Nanobody side chains at a helix and loop site on YgiN

This site on the actinomycete quinol monooxygenase YgiN poses a mixed chemical problem. Aromatic and aliphatic side chains lie among acidic ones, beside a loop with exposed backbone, so a binder must cover nonpolar surface without stranding polar groups. The structures and outcomes here are all computed, and none rests on a binding measurement.

Target sequence: MSLHVVAECRAAVGREDRLRTALEAMIEPSLAEPGCLSYQPFVNPNDPAHLVVVEEWTDAAALEAHFTTQHFKHVAEVFDEILAEPLAIHRLTPE

Starting nanobody, numbered sequentially rather than by an antibody scheme: QVQLQESGGGLVQPGGSLRLSCAASGFTISDRNMYWVRQAPEKGLEWVSTIKKDHSYTYYKDSVKGRFTVSRDNAKNTLYLQMNSLKPEDAAQYYCATGKAGALRMLEYRGQGTQVTVSS

Backbone model:
Amino acid sequence: MSLHVVAECRAAVGREDRLRTALEAMIEPSLAEPGCLSYQPFVNPNDPAHLVVVEEWTDAAALEAHFTTQHFKHVAEVFDEILAEPLAIHRLTPE
Amino acid sequence: QVQLQESGGGLVQPGGSLRLSCAASGFTISDRNMYWVRQAPEKGLEWVSTIKKDHSYTYYKDSVKGRFTVSRDNAKNTLYLQMNSLKPEDAAQYYCATGKAGALRMLEYRGQGTQVTVSS
Repeated sequence: MSLHVVAECRAAVGREDRLRTALEAMIEPSLAEPGCLSYQPFVNPNDPAHLVVVEEWTDAAALEAHFTTQHFKHVAEVFDEILAEPLAIHRLTPE
Repeated sequence: QVQLQESGGGLVQPGGSLRLSCAASGFTISDRNMYWVRQAPEKGLEWVSTIKKDHSYTYYKDSVKGRFTVSRDNAKNTLYLQMNSLKPEDAAQYYCATGKAGALRMLEYRGQGTQVTVSS
């Protein structure tokens, strides 16, 4: 079974465009990872500071490998500067 | 080395108040974004509040906004969380946290935590 993930981001005041750009830059490198099946950022239409990334990975090991990539480590440092709250990653359980 | 020590938890009735403290050593708290997070039994770690190093901007989880206030005393190198109008859903082990990356799983430092219990 593939692993479905929602990554939840909330930008600090005035950093909304920076967050959108940072998440856009993550798409191509993430899709290039062998275990990444999809990687789609979305903006909440009622709150431009609230963005989510809907992701699918082949398994939990693929997701853990994602966190060790240079592109993830770099964006996490950017997030320290631009997020109001730390990035939250929710693993979804199929029902 | 970087150490964080939480205190101030306890048992209160619904509607009560507590002030949590987080004593930091090994770094200057004004140099870092500082966070309060909590964990209820059988639940994952949940973000509660942020105080940013830049201009001390504060952010709160929606369910605690207006009831909780994060602050810091740079002279004492101590972070605080004033919790008013406590509800049963606020019961949890509370931790202060910091790190150099803005992902919850990558907050490198947190203390042992302090327990907040809310019961009628």

Each design changes the reference, the best binder so far, which is initially the starting nanobody.

The first design changes glycine 99 to alanine and alanine 101 to valine in CDR3, and scores far below the reference. Binder Gly99 originally grazes target Asp80, and Ala101 rests on target Ala76. The added bulk may crowd this helix, but no reliable pose emerges to show it.

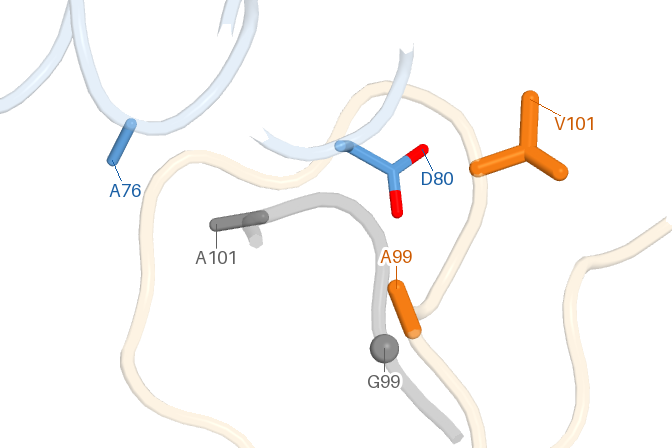
Glycine 99 to alanine and alanine 101 to valine are overlaid on the reference pose near target Ala76 and Asp80, with old side chains gray, new ones orange and target residues blue. In every panel, a dashed line is a polar contact in that particular model; the discussion ignores those that don't recur across predictions.

Changing tyrosine 35 to phenylalanine in CDR1 and arginine 105 to lysine in CDR3 is predicted to be strongly deleterious. In the reference, the tyrosine lies against target Pro86, while the arginine forms a salt bridge with target Glu64 and leans on target Phe67. Both changes are conservative, yet the binder cannot be placed with confidence, and either could be responsible.

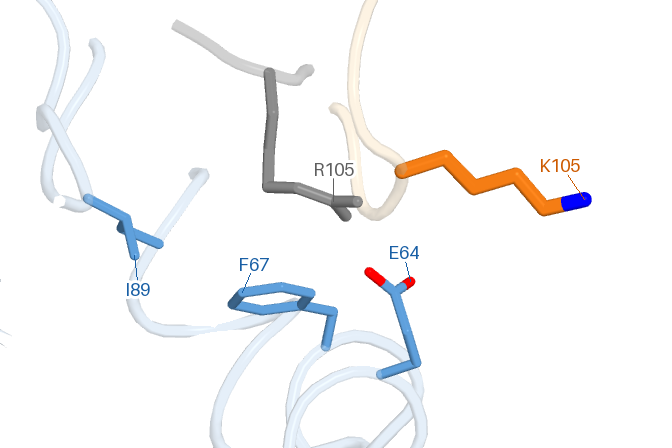
Arginine 105 to lysine is overlaid on the reference pose near target Glu64, Phe67 and Ile89.

Arginine 105 to leucine with leucine 107 to valine, both in CDR3, is computed to be very unfavorable. The first removes the charge that pairs with target Glu64, and the second shortens a side chain that just reaches target Pro86. The resulting pose is uncertain.

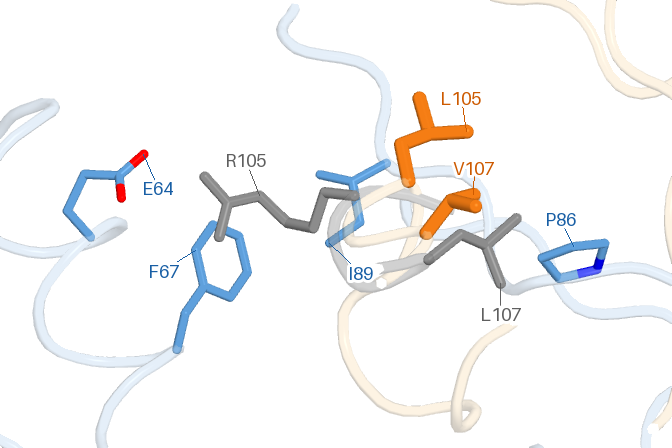
Arginine 105 to leucine and leucine 107 to valine are overlaid on the reference pose near target Glu64, Phe67 and Pro86.

Changing lysine 100 to arginine and leucine 104 to methionine in CDR3 is predicted to be beneficial, and both enter the reference. Binder position 100 still only brushes target Glu77 and Asp80. Methionine, like leucine, covers target Pro86 and makes a backbone hydrogen bond with target Leu87. These unchanged contacts do not explain the gain.

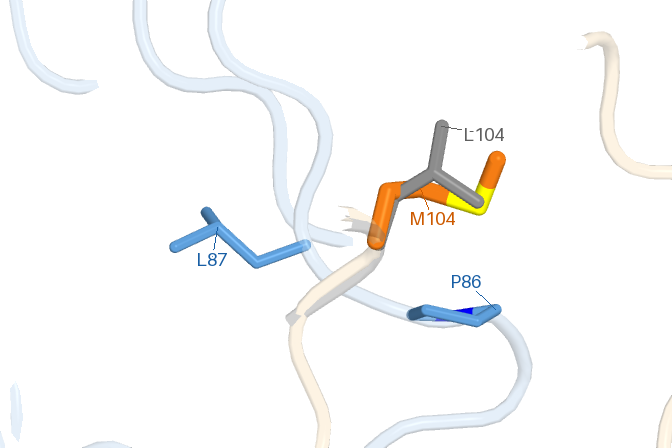
Leucine 104 to methionine is shown with target Pro86 and Leu87.

For glycine 99 to arginine alone, the predicted effect is strongly negative. The arginine merely skims target Ala76, Glu77 and Asp80, forming no salt bridge. The pose shifts: binder Met106 gains target Leu87, but binder Ala101 leaves target Ala76, and binder Gly102 loses its backbone hydrogen bonds to target Ala76 and Leu87. The long side chain probably displaces CDR3.

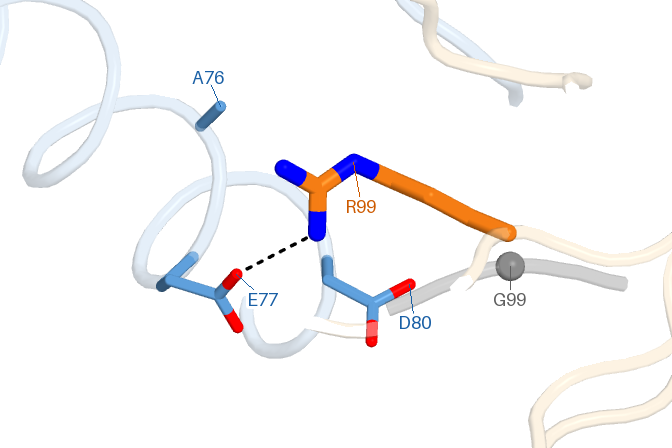
Glycine 99 to arginine is shown with target Ala76, Glu77 and Asp80.

Tyrosine 59 to phenylalanine in CDR2, with glycine 102 to aspartate in CDR3, scores far below the reference. The tyrosine touches target Ala12, Val13 and Ala84 and hydrogen-bonds to the Val13 backbone, presumably through the hydroxyl that phenylalanine lacks. Aspartate would also bring negative charge near target Asp80. Without a dependable pose, both explanations remain conjecture.

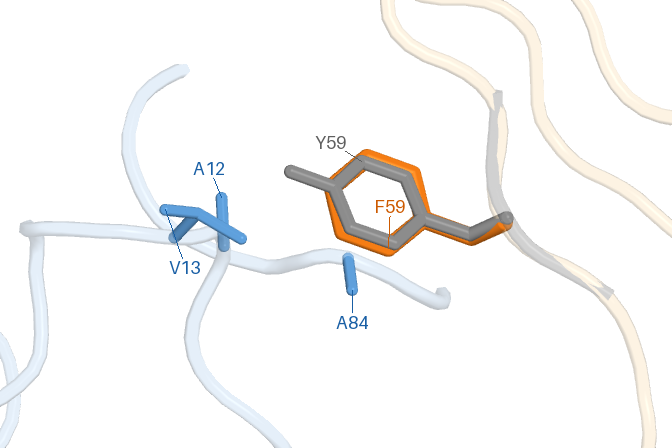
Tyrosine 59 to phenylalanine is overlaid on the reference pose near target Ala12, Val13 and Ala84.

Changing asparagine 33 to serine in CDR1 and alanine 103 to aspartate in CDR3 is predicted to be very harmful. Asparagine hydrogen-bonds to both the side chain and backbone of target Asp80, which the shorter serine hardly reaches. Alanine meets target Leu87, whereas aspartate finds no steady partner, plausibly because its surroundings are nonpolar. The pose also shifts.

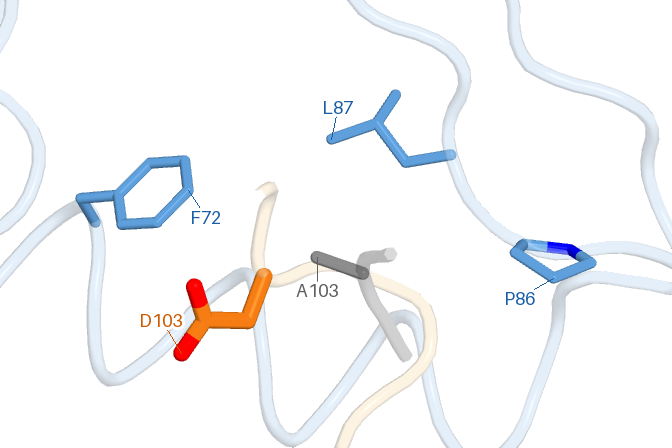
Alanine 103 to aspartate is shown with target Phe72, Pro86 and Leu87.

Alanine 103 to isoleucine alone is computed to be favorable and is carried forward. Where alanine reaches only target Leu87, isoleucine also contacts target Phe72, Ala76 and Phe79. The larger, branched side chain appears to fill a hydrophobic pocket between the target's helix and loop.

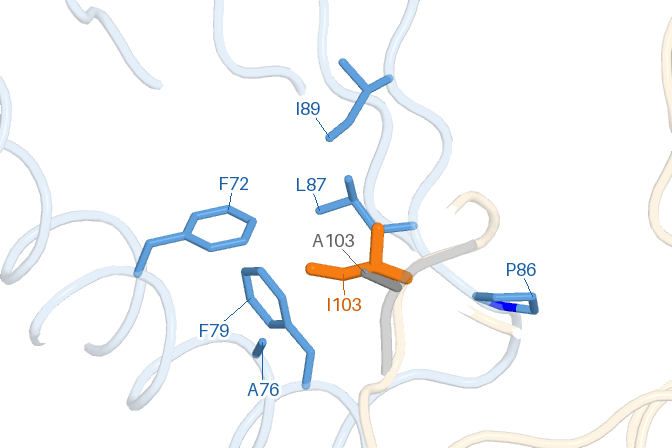
Alanine 103 to isoleucine is shown with target Phe72, Ala76, Phe79 and Leu87.

The design with alanine 101 to isoleucine and glycine 102 to methionine scores far below this new reference. Binder position 101 stays on target Ala76, while methionine spreads over target Asp80, Leu83, Glu85 and Pro86, trading glycine's hydrogen bond to Ala76 for one to Asp80. Binder Asn33 and Tyr59 lose hydrogen bonding, so the added packing seems to cost established polar contacts.

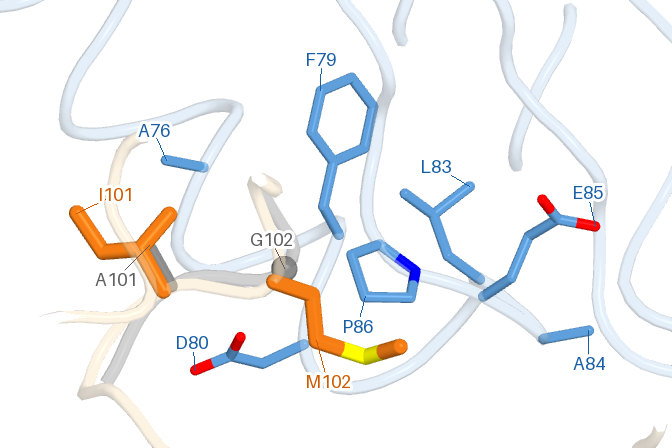
Glycine 102 to methionine and alanine 101 to isoleucine are shown with target Ala76, Asp80, Leu83, Glu85 and Pro86.

Returning methionine 104 to leucine while changing methionine 106 to asparagine in CDR3 is predicted to be deleterious. Leucine keeps the contacts with target Pro86 and Leu87 and adds target Ala88. Binder Met106 lies against target Phe67 and Phe72, whereas the short, polar asparagine only grazes Phe72. Lost aromatic packing is a plausible cause, though it is not tested separately.

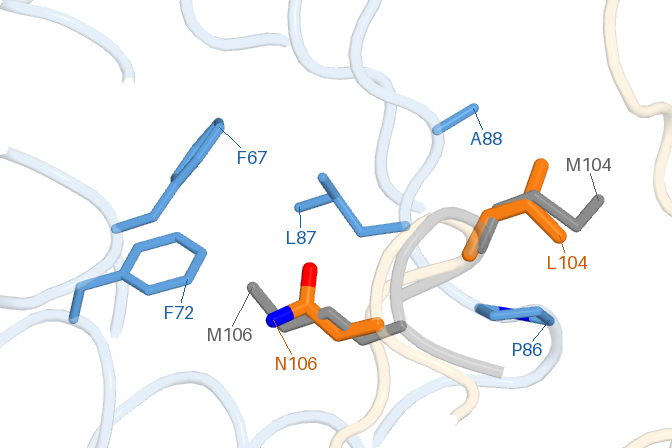
Methionine 104 to leucine and methionine 106 to asparagine are shown with target Phe67, Phe72, Pro86 and Ala88.

For alanine 101 to isoleucine with isoleucine 103 to leucine, the predicted effect is strongly negative. Binder position 101 again stays on target Ala76, but leucine retains only target Leu87 from the pocket, suggesting that shape matters as well as hydrophobicity. Binder Lys53 gains a salt bridge to target Asp80, while binder Lys52, Tyr59 and Gly102 lose hydrogen bonds.

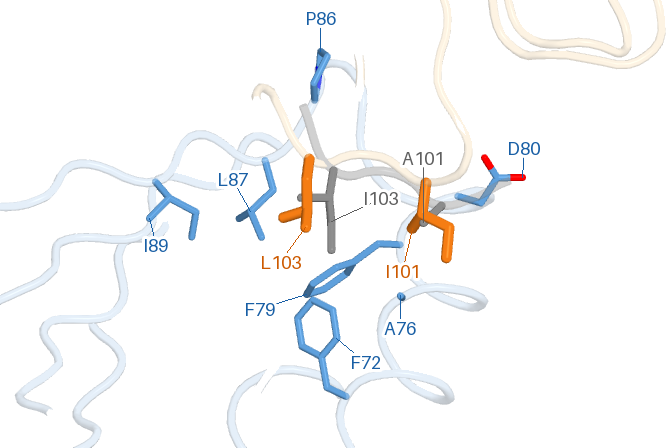
Isoleucine 103 to leucine and alanine 101 to isoleucine are shown with target Phe72, Ala76, Phe79 and Leu87.

Glycine 102 to proline with leucine 107 to isoleucine is computed to be highly unfavorable. Proline contacts target Phe79 and Asp80 but has no amide hydrogen, and the backbone bond to target Ala76 disappears. Binder Ile103 loses target Ala76 and Phe79, and position 107 lets go of target Pro86.

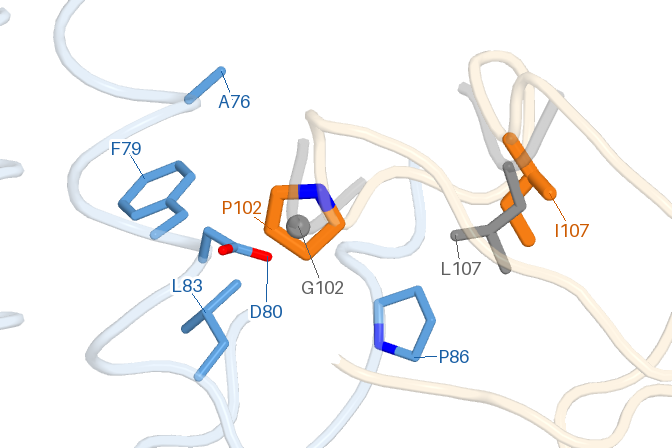
Glycine 102 to proline and leucine 107 to isoleucine are shown with target Ala76, Phe79, Asp80 and Pro86.

Changing asparagine 33 to glutamate and glycine 102 to leucine is predicted to be very harmful. No trustworthy pose results. Glutamate may repel target Asp80, the asparagine's hydrogen-bond partner, and leucine may obstruct the close backbone approach that glycine makes to target Ala76 and Leu87.

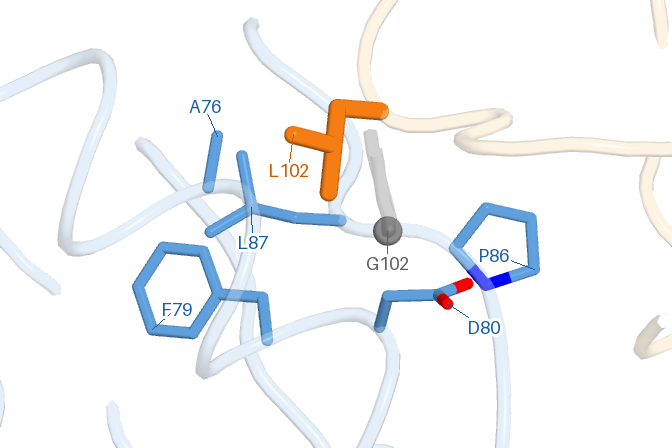
Glycine 102 to leucine is overlaid on the reference pose near target Ala76, Phe79, Asp80 and Leu87.

Asparagine 33 to tyrosine alone scores far below the reference. The complex cannot be modelled with confidence. A bulky ring probably cannot reproduce the hydrogen bonds that the compact amide makes with target Asp80.

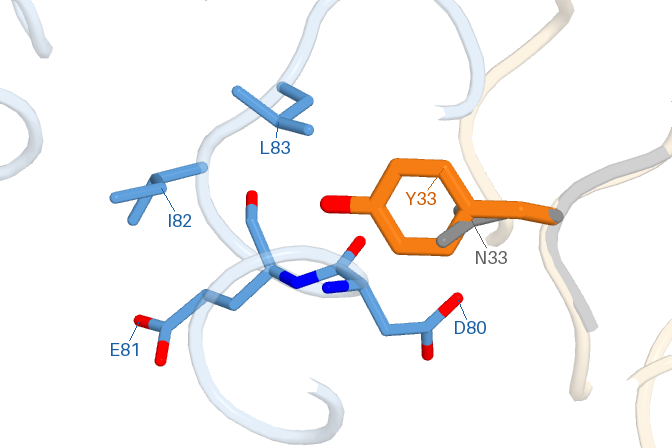
Asparagine 33 to tyrosine is overlaid on the reference pose near target Asp80, Glu81, Ile82 and Leu83.

Combining tyrosine 59 to phenylalanine with isoleucine 103 to leucine is predicted to be strongly deleterious. The design removes the likely hydrogen-bond partner of the target Val13 backbone and reshapes the side chain in the hydrophobic pocket. Its placement is uncertain, and the two effects cannot be separated.

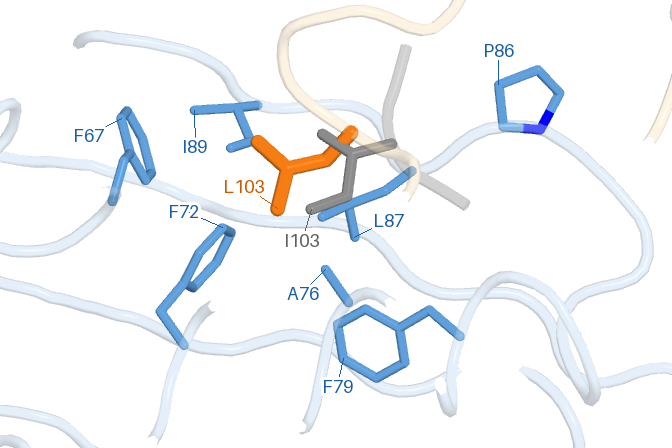
Isoleucine 103 to leucine is shown with target Phe72, Ala76, Phe79 and Leu87.

Glycine 102 to tryptophan with isoleucine 103 to valine is computed to be very unfavorable. Tryptophan takes over target Phe72, Ala76 and Phe79 without glycine's backbone hydrogen bonds, valine sits on target Ile89, and binder Met106 loses target Phe72. Filling the pocket from the neighboring position appears to be a poor substitute.

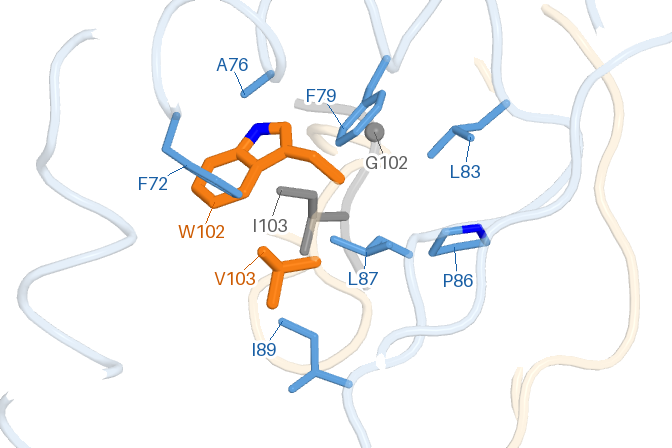
Glycine 102 to tryptophan and isoleucine 103 to valine are shown with target Phe72, Ala76, Phe79 and Ile89.

With glycine 102 to alanine and leucine 107 to isoleucine, the predicted effect is strongly negative. Alanine touches target Phe79 and Leu83 but forfeits the hydrogen bond to target Ala76. Binder Ile103 loses target Phe79, Met104 its bond to target Leu87, and position 107 its contact with target Pro86. Even a methyl group at 102 may be too much, although the accompanying change could contribute.

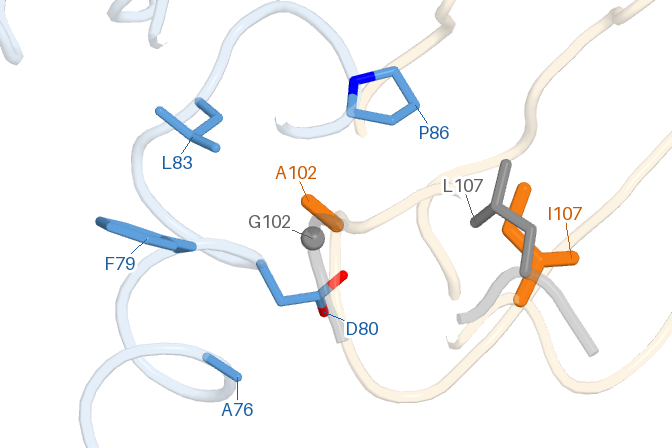
Glycine 102 to alanine and leucine 107 to isoleucine are shown with target Ala76, Phe79, Leu83 and Pro86.

Returning arginine 100 to lysine and changing arginine 105 to aspartate is predicted to be helpful, and both are kept. Binder position 100 remains at the fringe, near target Asp80. Position 105 gives up target Glu64 and Phe67 for a salt bridge with target Arg91, while binder Ile103 gains target Ile89 and binder Ala101 leaves target Ala76. The new charge pair may seat CDR3 better, but neither change is isolated.

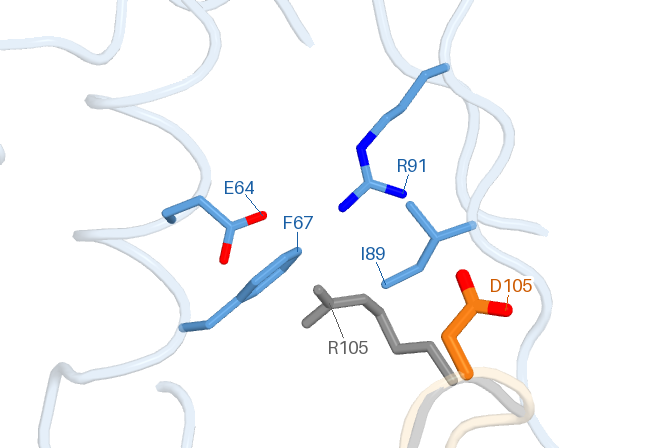
Arginine 105 to aspartate is shown with target Glu64, Phe67, Ile89 and Arg91.

This design is the best overall and scores far above the start, with a confidently predicted interface. Its net changes are alanine 103 to isoleucine, leucine 104 to methionine and arginine 105 to aspartate.

Final sequence: QVQLQESGGGLVQPGGSLRLSCAASGFTISDRNMYWVRQAPEKGLEWVSTIKKDHSYTYYKDSVKGRFTVSRDNAKNTLYLQMNSLKPEDAAQYYCATGKAGIMDMLEYRGQGTQVTVSS

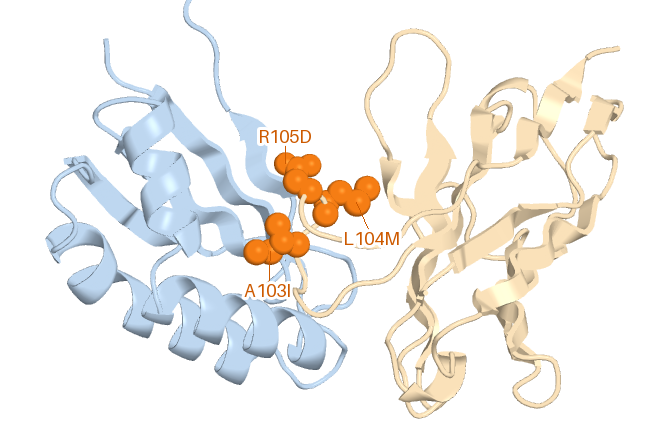
The final complex shows the target in pale blue and the binder in pale orange, with side chains that differ from the start as orange spheres.

The predictions favor a CDR3 that bonds to the target's backbone while filling the adjacent pocket. Binder Gly102 hydrogen-bonds to target Ala76 and Leu87, and binder Ile103, the only gain traced to a single change, nestles among target Phe72, Ala76, Phe79, Leu87 and Ile89. Nonpolar binder Met104 and Leu107 cover target Pro86, and Met106 covers target Phe67 and Phe72. Binder Asp105 pairs with target Arg91.

Outside CDR3, the favored binder keeps the small amide of Asn33 at target Asp80 and the hydroxyl-bearing ring of Tyr59 at target Val13. Its Tyr35 and Trp47 lie against target Pro86, and its Thr50 and Lys52 bond to target backbone, though those last three are never varied. The predictions argue against arginine at 99 and tyrosine at 33 and, on the evidence of paired changes, against bulk at 101, any side chain at 102, aspartate, leucine or valine at 103, asparagine at 106 and phenylalanine at 59. Extra packing is disfavored when it costs the backbone hydrogen bonds that position the loop.